# Minibinder variants against a Jiangellaceae DUF4352 protein

The site on this DUF4352 domain-containing protein from Jiangellaceae mixes aromatic and aliphatic side chains with charged groups and polar loop backbone. A binder has to cover the nonpolar surface while making up for the water that polar groups lose on burial. The binder here is an 82-residue minibinder with four helices.

Target: MSAPGWWRRNRWGLVALPVAAAAALAASSYRVEDYWWLEKPRDLADGSRGEWVEFSASQYDRTGDVPFTVRVRLDEVRTASAPFGSEDPLELPDGVQAVAVDLTLAAAPDVPLAGCSLVLRDADGTEYEYQSSSPSISQATSPCVPPDARGPELDLFEGLDPDTGPRRPDEWAVSPVVLLPEGVEVTQVLLSWGPPDGLLISAG

Starting binder: NEEKVEKVEEILDKILEYIKHLGVGRYYDELVEYFYIILYDVEENGKLSEDEYKELYRLLRANGINEYDSNKILQKIKKALQ

Folding the sequences together gives this model.
């Protein structure tokens, strides 16, 4: 539990506080992380398209690290004509393609899985991250759970937030869409529910 | 606007704890500096502009918070300011 009212206890002018914050952060481990880590998972499990992979890792909530297990299979990486769950055709800027990533996942329905990252890599190592198709901050869309049965969520502030909606199936498919330049060939798919752990799946 | 400031401050506090836990934070200093700007504007106006939400989003992403969690955080702040 964080101390309440740090703003009030540190009511010195904004000028003095940045110096103190910078000194405290210089002593922190974040500079070591920058050297060895690029805000990306570094402990990678490996898989291949068409293969079930059992992935175990931890997610953070206010009680600390919460372990979980999920099984993942990459079914296909393909050109998309519409967003997942929509019949409306995609309207793309010139020089941009949409790529759908067909995934099948399996986990117990009480496992919170909505807070994932999905990243595509090409042969050159360039990465293209999934971004929600909704521009509104009032609605977030996960690439890893069914949109109409997301299951429980790990809330950063409250911990496990049980979903009152429909129960998530034990096995489900998603087809998130990622925008990338035309002509780019995706060679790998990276999934993560938070560093340091990730799942890297060969697309080919 | 003092109640709104307290609510938002609590949210921002938790964000800093989360970034520390993730072991990332290349732009931690910049985020903290922006938090003071946000709290000042909440105290003055009781709300944040769309541009302020966009900049907060950018800084959350730069500090390793994924797209889903970043959007959930902005949603929490927006709700606290209603």
């Amino acid at each position: 539990m964080s101390a309440p009212g740090w703003w009030r206890r540190n009511r010195w002018g904004l000028v003095a506080l940045p110096v103190a914050a910078a000194a405290a952060l210089a002593a922190s481990s974040y500079r070591v992380e920058d050297y060895w880590w690029l805000e990306k998972p570094r402990d990678l499990a490996d898989g291949s398209r068409g293969e079930w992979v059992e992935f175990s890792a931890s997610q953070y909530d206010r009680t600390g690290d919460v372990p979980f297990t999920v099984r993942v299979r990459l079914d296909e990486v393909r050109t998309a004509s519409a967003p997942f769950g929509s019949e409306d055709p995609l309207e793309l800027p010139d020089g941009v393609q949409a790529v759908a990533v067909d995934l099948t996942l399996a986990a117990a329905p009480d496992v919170p899985l909505a807070g994932c990252s999905l990243v595509l890599r090409d042969a050159d190592g360039t990465e293209y991250e999934y971004q929600s198709s909704s521009p509104s901050i009032s609605q977030a869309t996960s690439p890893c759970v069914p949109p109409d049965a997301r299951g429980p969520e790990l809330d950063l502030f409250e911990g496990l937030d049980p979903d009152t909606g429909p129960r998530r199936p034990d096995e489900w498919a998603v087809s998130p869409v990622v925008l990338l330049p035309e002509g780019v060939e995706v060679t790998q798919v990276l999934l993560s529910w938070g560093p340091p752990d990730g799942l890297l799946i060969s697309a080919g | 606007n003092e109640e709104k400031v307290e609510k938002v401050e609590e949210i921002l506090d938790k964000i800093l704890e989360y970034i520390k836990h993730l072991g990332v934070g290349r732009y931690y200093d910049e985020l903290v500096e922006y938090f003071y700007i946000i709290l000042y504007d909440v105290e003055e106006n009781g709300k944040l502009s769309e541009d302020e939400y966009k900049e907060l989003y950018r800084l959350l992403r730069a500090n390793g918070i994924n797209e889903y969690d970043s959007n959930k955080i902005l949603q929490k702040i927006k709700k606290a300011l209603q």

All structures and binding outcomes here are computed predictions, not measurements. Each trial adds a mutation to the baseline, the best design up to that point, and is compared with it.

Trial 1. V24I enlarges a binder loop residue that rests against the target's Glu39. The variant scores level with the baseline and is set aside. The binder shifts, and Ile24 only grazes target Glu39 and Pro195, so the extra carbon probably buries little surface.

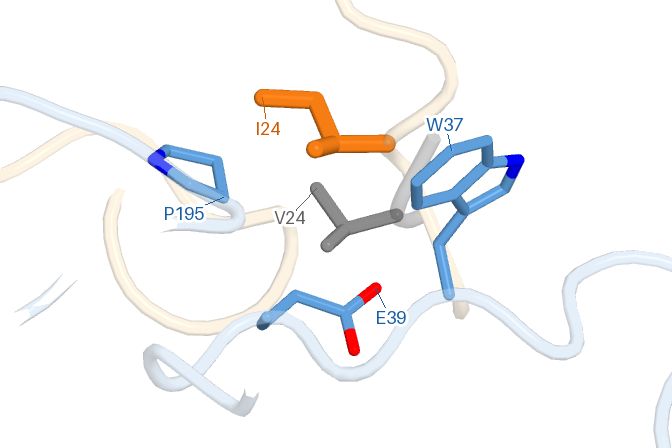
V24I near target Trp37, Glu39 and Pro195, with the old side chain gray, the new one orange and target residues blue. Here and below, any dashes link polar atoms that lie close in one sampled model; a bond that most other predictions lack is treated as absent in the text.

Trial 2. Y36M replaces a ring on binder helix 2 that lies against target Trp6, Trp7 and Leu14. The prediction puts the two designs about even, and Tyr36 stays. In a shifted pose, Met36 touches only Trp7 and binder Glu9 no longer leans on Trp6, which suggests that this patch tolerates lighter coverage.

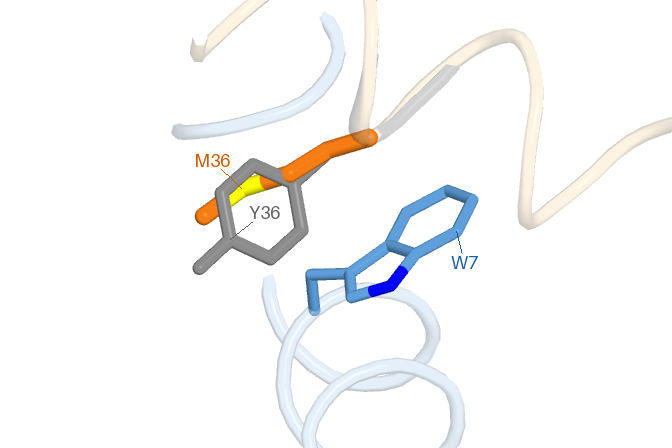
Y36M beside target Trp7, with the old binder laid onto the new pose.

Trial 3. D13L removes a carboxylate on helix 1 that hydrogen-bonds to target Trp6. It comes out neither ahead nor behind and is not kept. The binder moves, Leu13 finds no lasting partner, and binder Tyr36 leaves target Leu14. The original bond may be worth little because water can replace it.

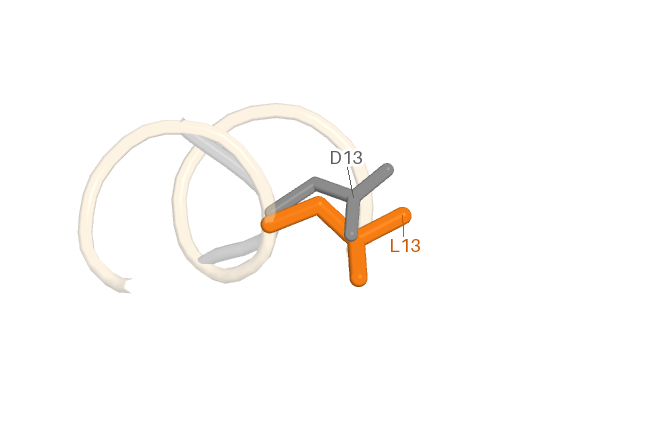
D13L, with the old binder laid onto the new pose and no target residue close enough to draw.

Trial 4. Y36L puts leucine in place of the tyrosine that meets target Trp6, Trp7 and Leu14. The result is a tie, leaving the baseline unchanged. As with methionine, the pose shifts, the new residue touches only Trp7, and binder Glu9 loses its packing against Trp6. An aromatic ring appears optional here.

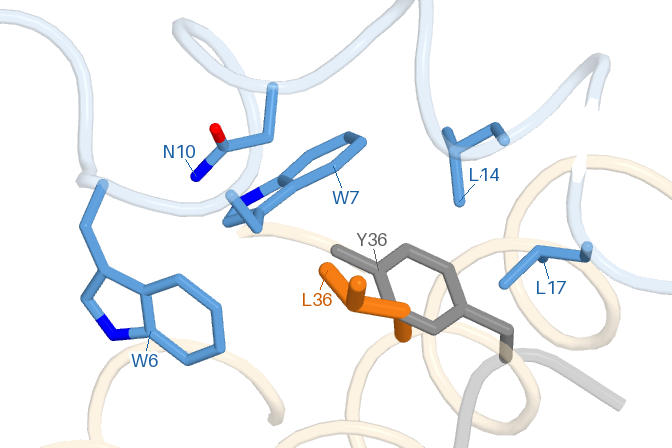
Y36L among target Trp6, Trp7, Asn10, Leu14 and Leu17.

Trial 5. Y18F takes the hydroxyl off a helix 1 residue that sits against target Tyr60 and Leu156. It scores about the same, so Tyr18 remains. Phe18 keeps both partners, implying that the ring does the packing. The adjusted pose adds a salt bridge from binder Glu43 to target Arg11, without evident benefit.

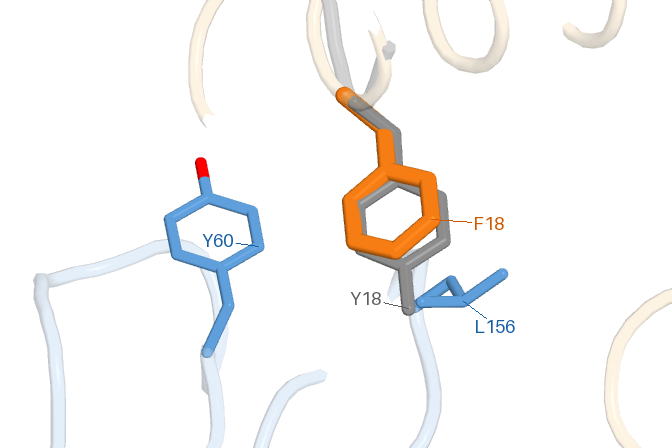
Y18F beside target Tyr60 and Leu156, with the old binder superposed on the new pose.

Trial 6. G23N adds a side chain at a binder loop position with no persistent target contact. It comes out level and is dropped. Asn23 also lacks a partner, but the binder resettles: its Tyr34, Tyr40 and Glu55 reach target Ala24, Leu17 and Ser28, respectively, while some packing against target Trp6 and Trp7 is lost. These changes may cancel.

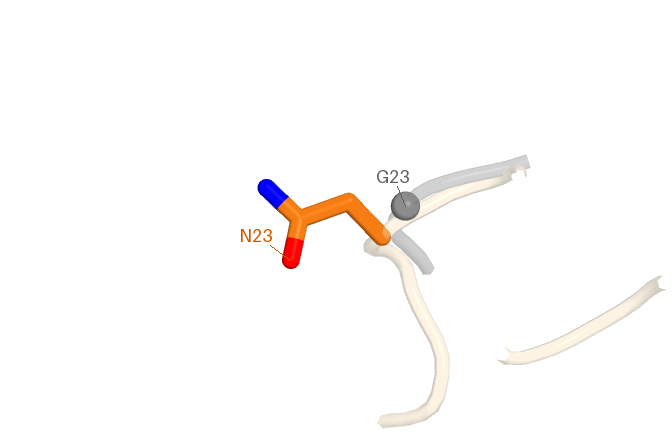
G23N, with the old binder superposed on the new pose and no target residue near enough to show.

Trial 7. Y68F alters a helix 4 tyrosine that nestles among target Ala114, Gly115, Ala140, Thr141 and Ser142 and hydrogen-bonds to target Arg150 and Glu153. The variant scores on a par with the baseline, which stands. After a shift in pose, Phe68 retains only Ala114 and Gly115. The hydroxyl's bonds seem dispensable.

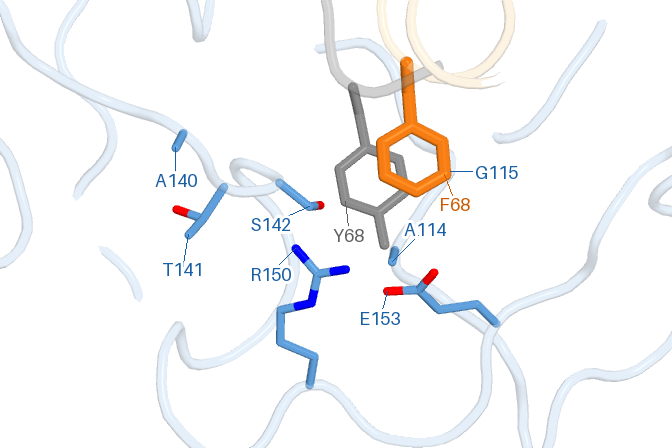
Y68F with target Ala114, Gly115, Ala140, Thr141, Ser142, Arg150 and Glu153.

Trial 8. Y68L removes the same tyrosine's ring from those target loops, along with the hydroxyl that bonds to Arg150 and Glu153. The prediction is essentially unchanged, and leucine is not adopted. Leu68 contacts just target Ala114. In the altered pose, binder Asn66 settles against target Gly115, perhaps compensating, while binder Gln75 loses its bond to the backbone of target Ser138.

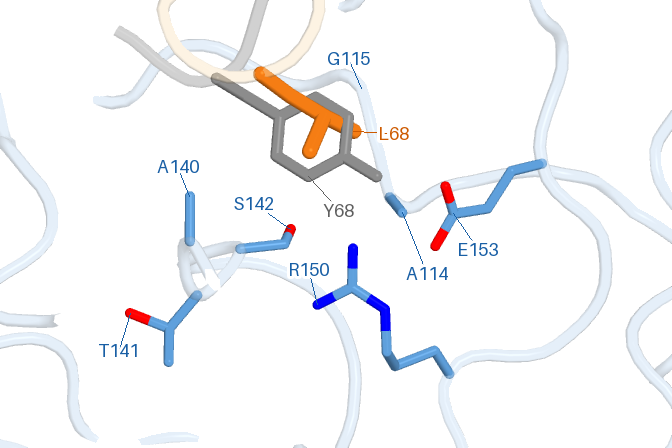
Y68L with the target loops around Ala114, Ala140 and Arg150.

Trial 9. L39Y puts a larger, more polar residue on helix 2, where leucine touches target Trp6 and Trp7. It scores level, and Leu39 stays. Tyr39 keeps Trp7 and hydrogen-bonds to target Arg11. The accompanying shift costs binder Glu9 its packing and binder Gln75 its backbone bond, possibly offsetting the gain.

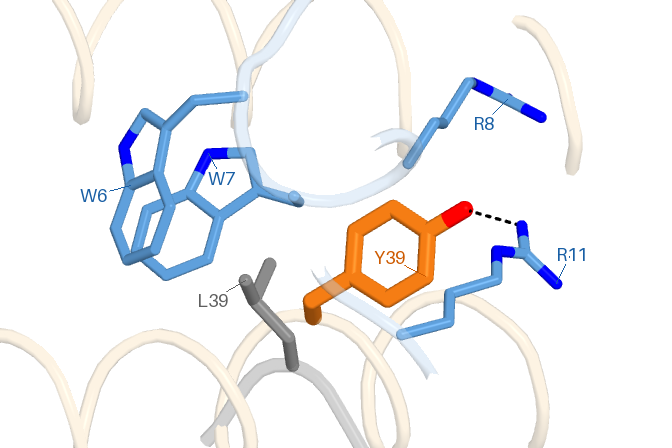
L39Y near target Trp6, Trp7, Arg8 and Arg11.

Trial 10. Y68V substitutes valine for the tyrosine that spans the target loops around Ala114 and Ala140. It comes out behind in the prediction and is rejected. The binder cannot be placed reliably, so its new contacts are unknown. Since phenylalanine and leucine are tolerated, valine may be too short, or its β-branching may suit the helix poorly.

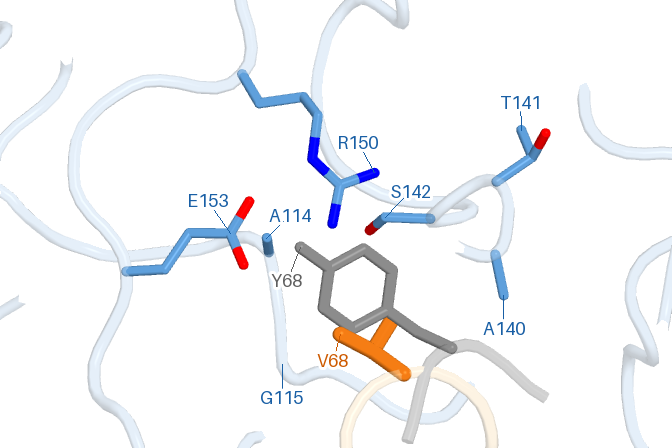
Y68V with target Ala114, Gly115, Ala140, Thr141, Ser142, Arg150 and Glu153.

Trial 11. N71R places a long, positively charged side chain on helix 4, where asparagine touches target Ala140. The variant scores far above the baseline and replaces it. Arg71 hydrogen-bonds to the backbone of target Ser132, Ser136 and Gln139 and lies along Ser132, Ile137, Gln139 and Ala140. Its reach probably lets it donate bonds to carbonyls around this loop while burying its aliphatic stem. The pose also shifts, bringing binder Ile37 onto target Pro18 and binder Tyr57 onto Ile137. These gains apparently outweigh lost hydrogen bonds from binder Tyr68 and Gln75, and the approach of binder Lys72 to the similarly charged target Arg150.

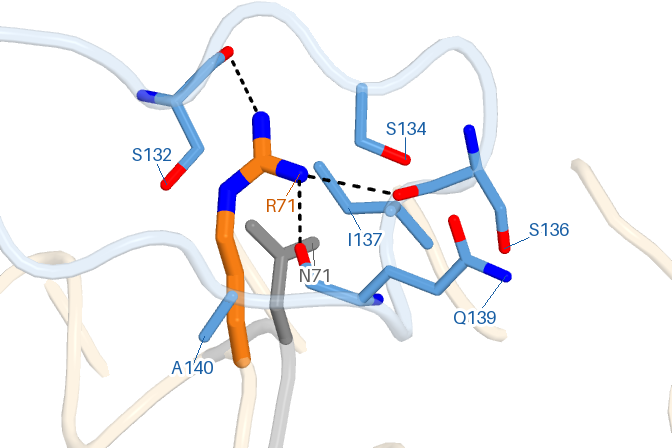
N71R with target Ser132, Ser134, Ser136, Ile137, Gln139 and Ala140.

Trial 12. L74A trims a helix 4 residue that contacts target Ile137 and Ser138 in the N71R baseline. The two come out about even, and Leu74 is retained. Ala74 reaches only Ser138, but binder Tyr53 now covers Ile137 and binder Glu50 bonds to its backbone, which may make up the difference.

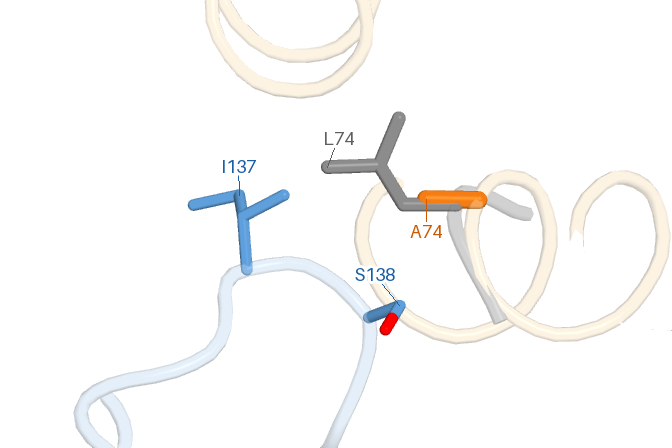
L74A beside target Ile137 and Ser138.

Trial 13. A62L adds bulk on helix 3, where alanine meets target Trp36. It scores neither above nor below the baseline and is left out. Leu62 holds no consistent target contact, so its size seems to go unused. Binder Tyr68 regains its bond to target Arg150, while binder Ile37 leaves target Pro18.

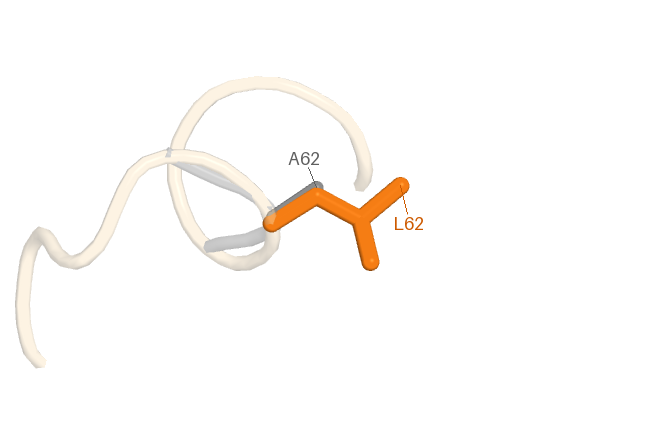
A62L, with the old binder overlaid on the new pose and no target residue within drawing range.

Trial 14. I11M changes a helix 1 residue that only brushes target Phe157 in the baseline. It comes out ahead in the prediction and is carried forward with N71R. Met11 packs against Phe157, although binder Asp69 loses contact with target Leu156. The longer, more flexible side chain probably reaches the ring more easily than isoleucine does.

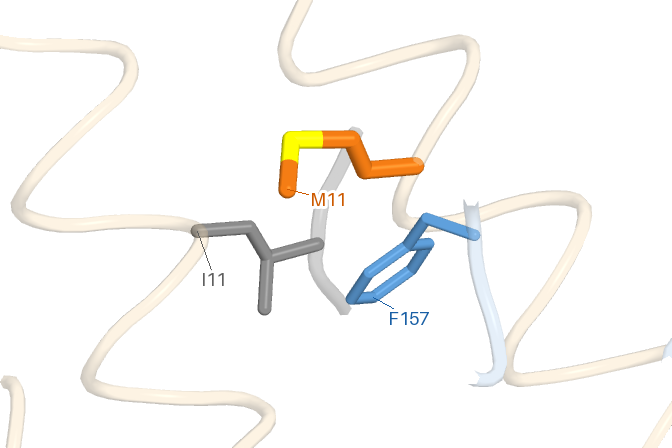
I11M beside target Phe157.

Trial 15. E33L swaps a charge for a nonpolar group at a helix 2 position with no regular target partner. The prediction shows no real change, so Glu33 stays. Leu33 just skims target Leu17, likely too lightly to matter.

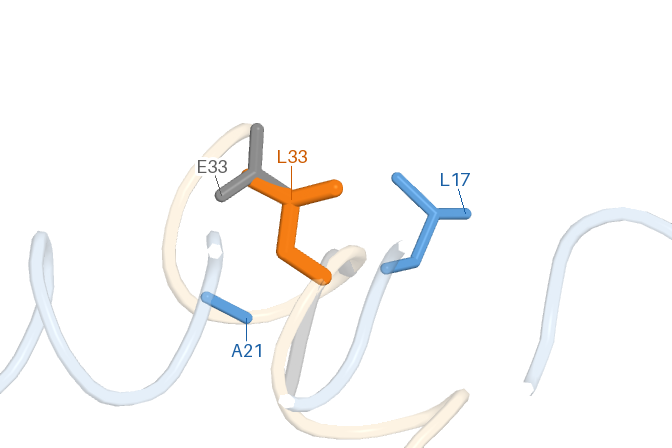
E33L near target Leu17 and Ala21, with the old binder overlaid on the new pose.

Trial 16. K14I replaces a helix 1 lysine that lies against target Phe157. The variant scores above the baseline, and the mutation joins I11M and N71R. Ile14 keeps Phe157 and adds target Leu156 and Arg62. A nonpolar side chain plausibly covers this patch better, and removing a positive charge near Arg62 may also help.

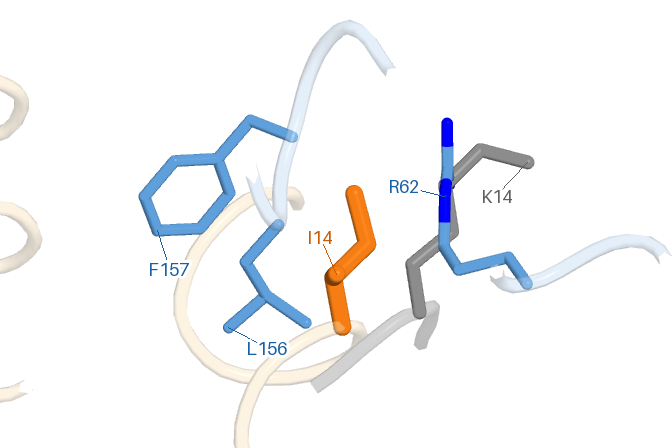
K14I with target Arg62, Leu156 and Phe157.

Trial 17. K72R alters a helix 4 lysine that touches target Ala140, forms a salt bridge with Glu153 and sits near the positive Arg150. It ties with the baseline and is not kept. Arg72 preserves the packing and the salt bridge and also leans on Glu153, while a shift takes binder Ala62 off target Tyr35. Either cation seems to serve.

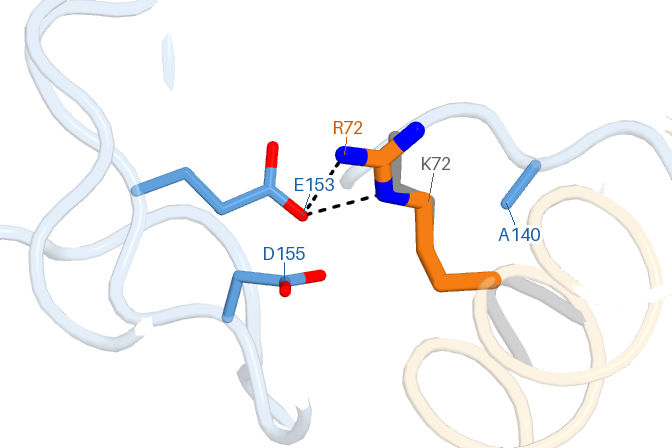
K72R near target Ala140, Glu153 and Asp155.

Trial 18. R71K exchanges the arginine that lies along the target loop from Ser132 to Ala140 and bonds to the backbone of Ser136 and Gln139. Lysine scores about level, so Arg71 remains. Lys71 keeps both backbone bonds, adds bonds to target Ser132 and the Ser134 backbone, and still touches Ile137 and Ala140. The pose shifts and trades some contacts elsewhere, gaining a salt bridge between binder Glu10 and target Arg62. The loop appears to favor a long cationic donor of either kind.

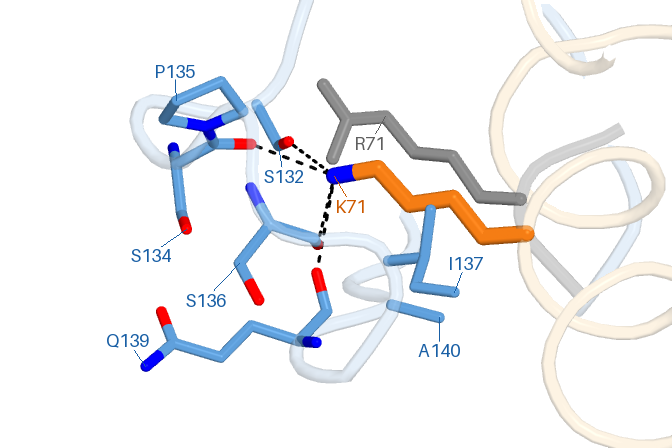
R71K with target Ser132, Ser134, Pro135, Ser136, Ile137, Gln139 and Ala140.

The best design overall carries I11M, K14I and N71R. It comes out far ahead of the starting binder in the prediction, with a confidently modelled interface.

Final binder: NEEKVEKVEEMLDIILEYIKHLGVGRYYDELVEYFYIILYDVEENGKLSEDEYKELYRLLRANGINEYDSRKILQKIKKALQ

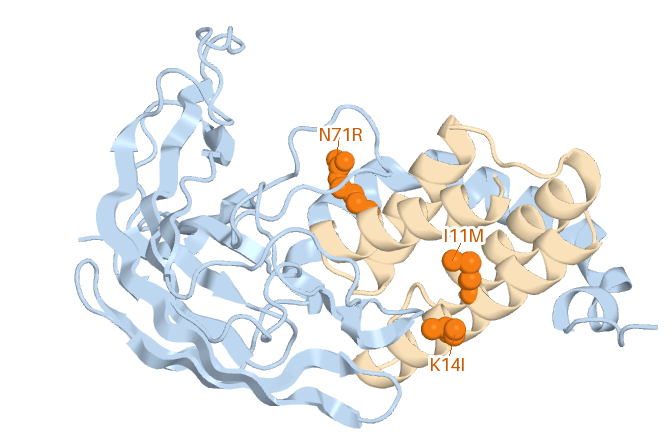
The final complex, with the target pale blue, the binder pale orange and the side chains that differ from the start as orange spheres.

Above all, the predictions favor a long, positively charged hydrogen-bond donor at binder position 71, either arginine or lysine, reaching the backbone of the target loop from Ser132 to Gln139. Next, they favor nonpolar side chains around target Leu156 and Phe157, with methionine at binder position 11 and isoleucine at 14. Among the supporting binder positions, 68 accepts tyrosine, phenylalanine or leucine, 18 accepts tyrosine or phenylalanine, and 72 pairs with target Glu153 as lysine or arginine.

The predictions argue against valine at binder position 68, asparagine at 71 and lysine at 14. They show no reward for the substitutions tried around target Trp6 and Trp7, or for nonpolar bulk that scarcely reaches the target, as at binder positions 24, 33 and 62.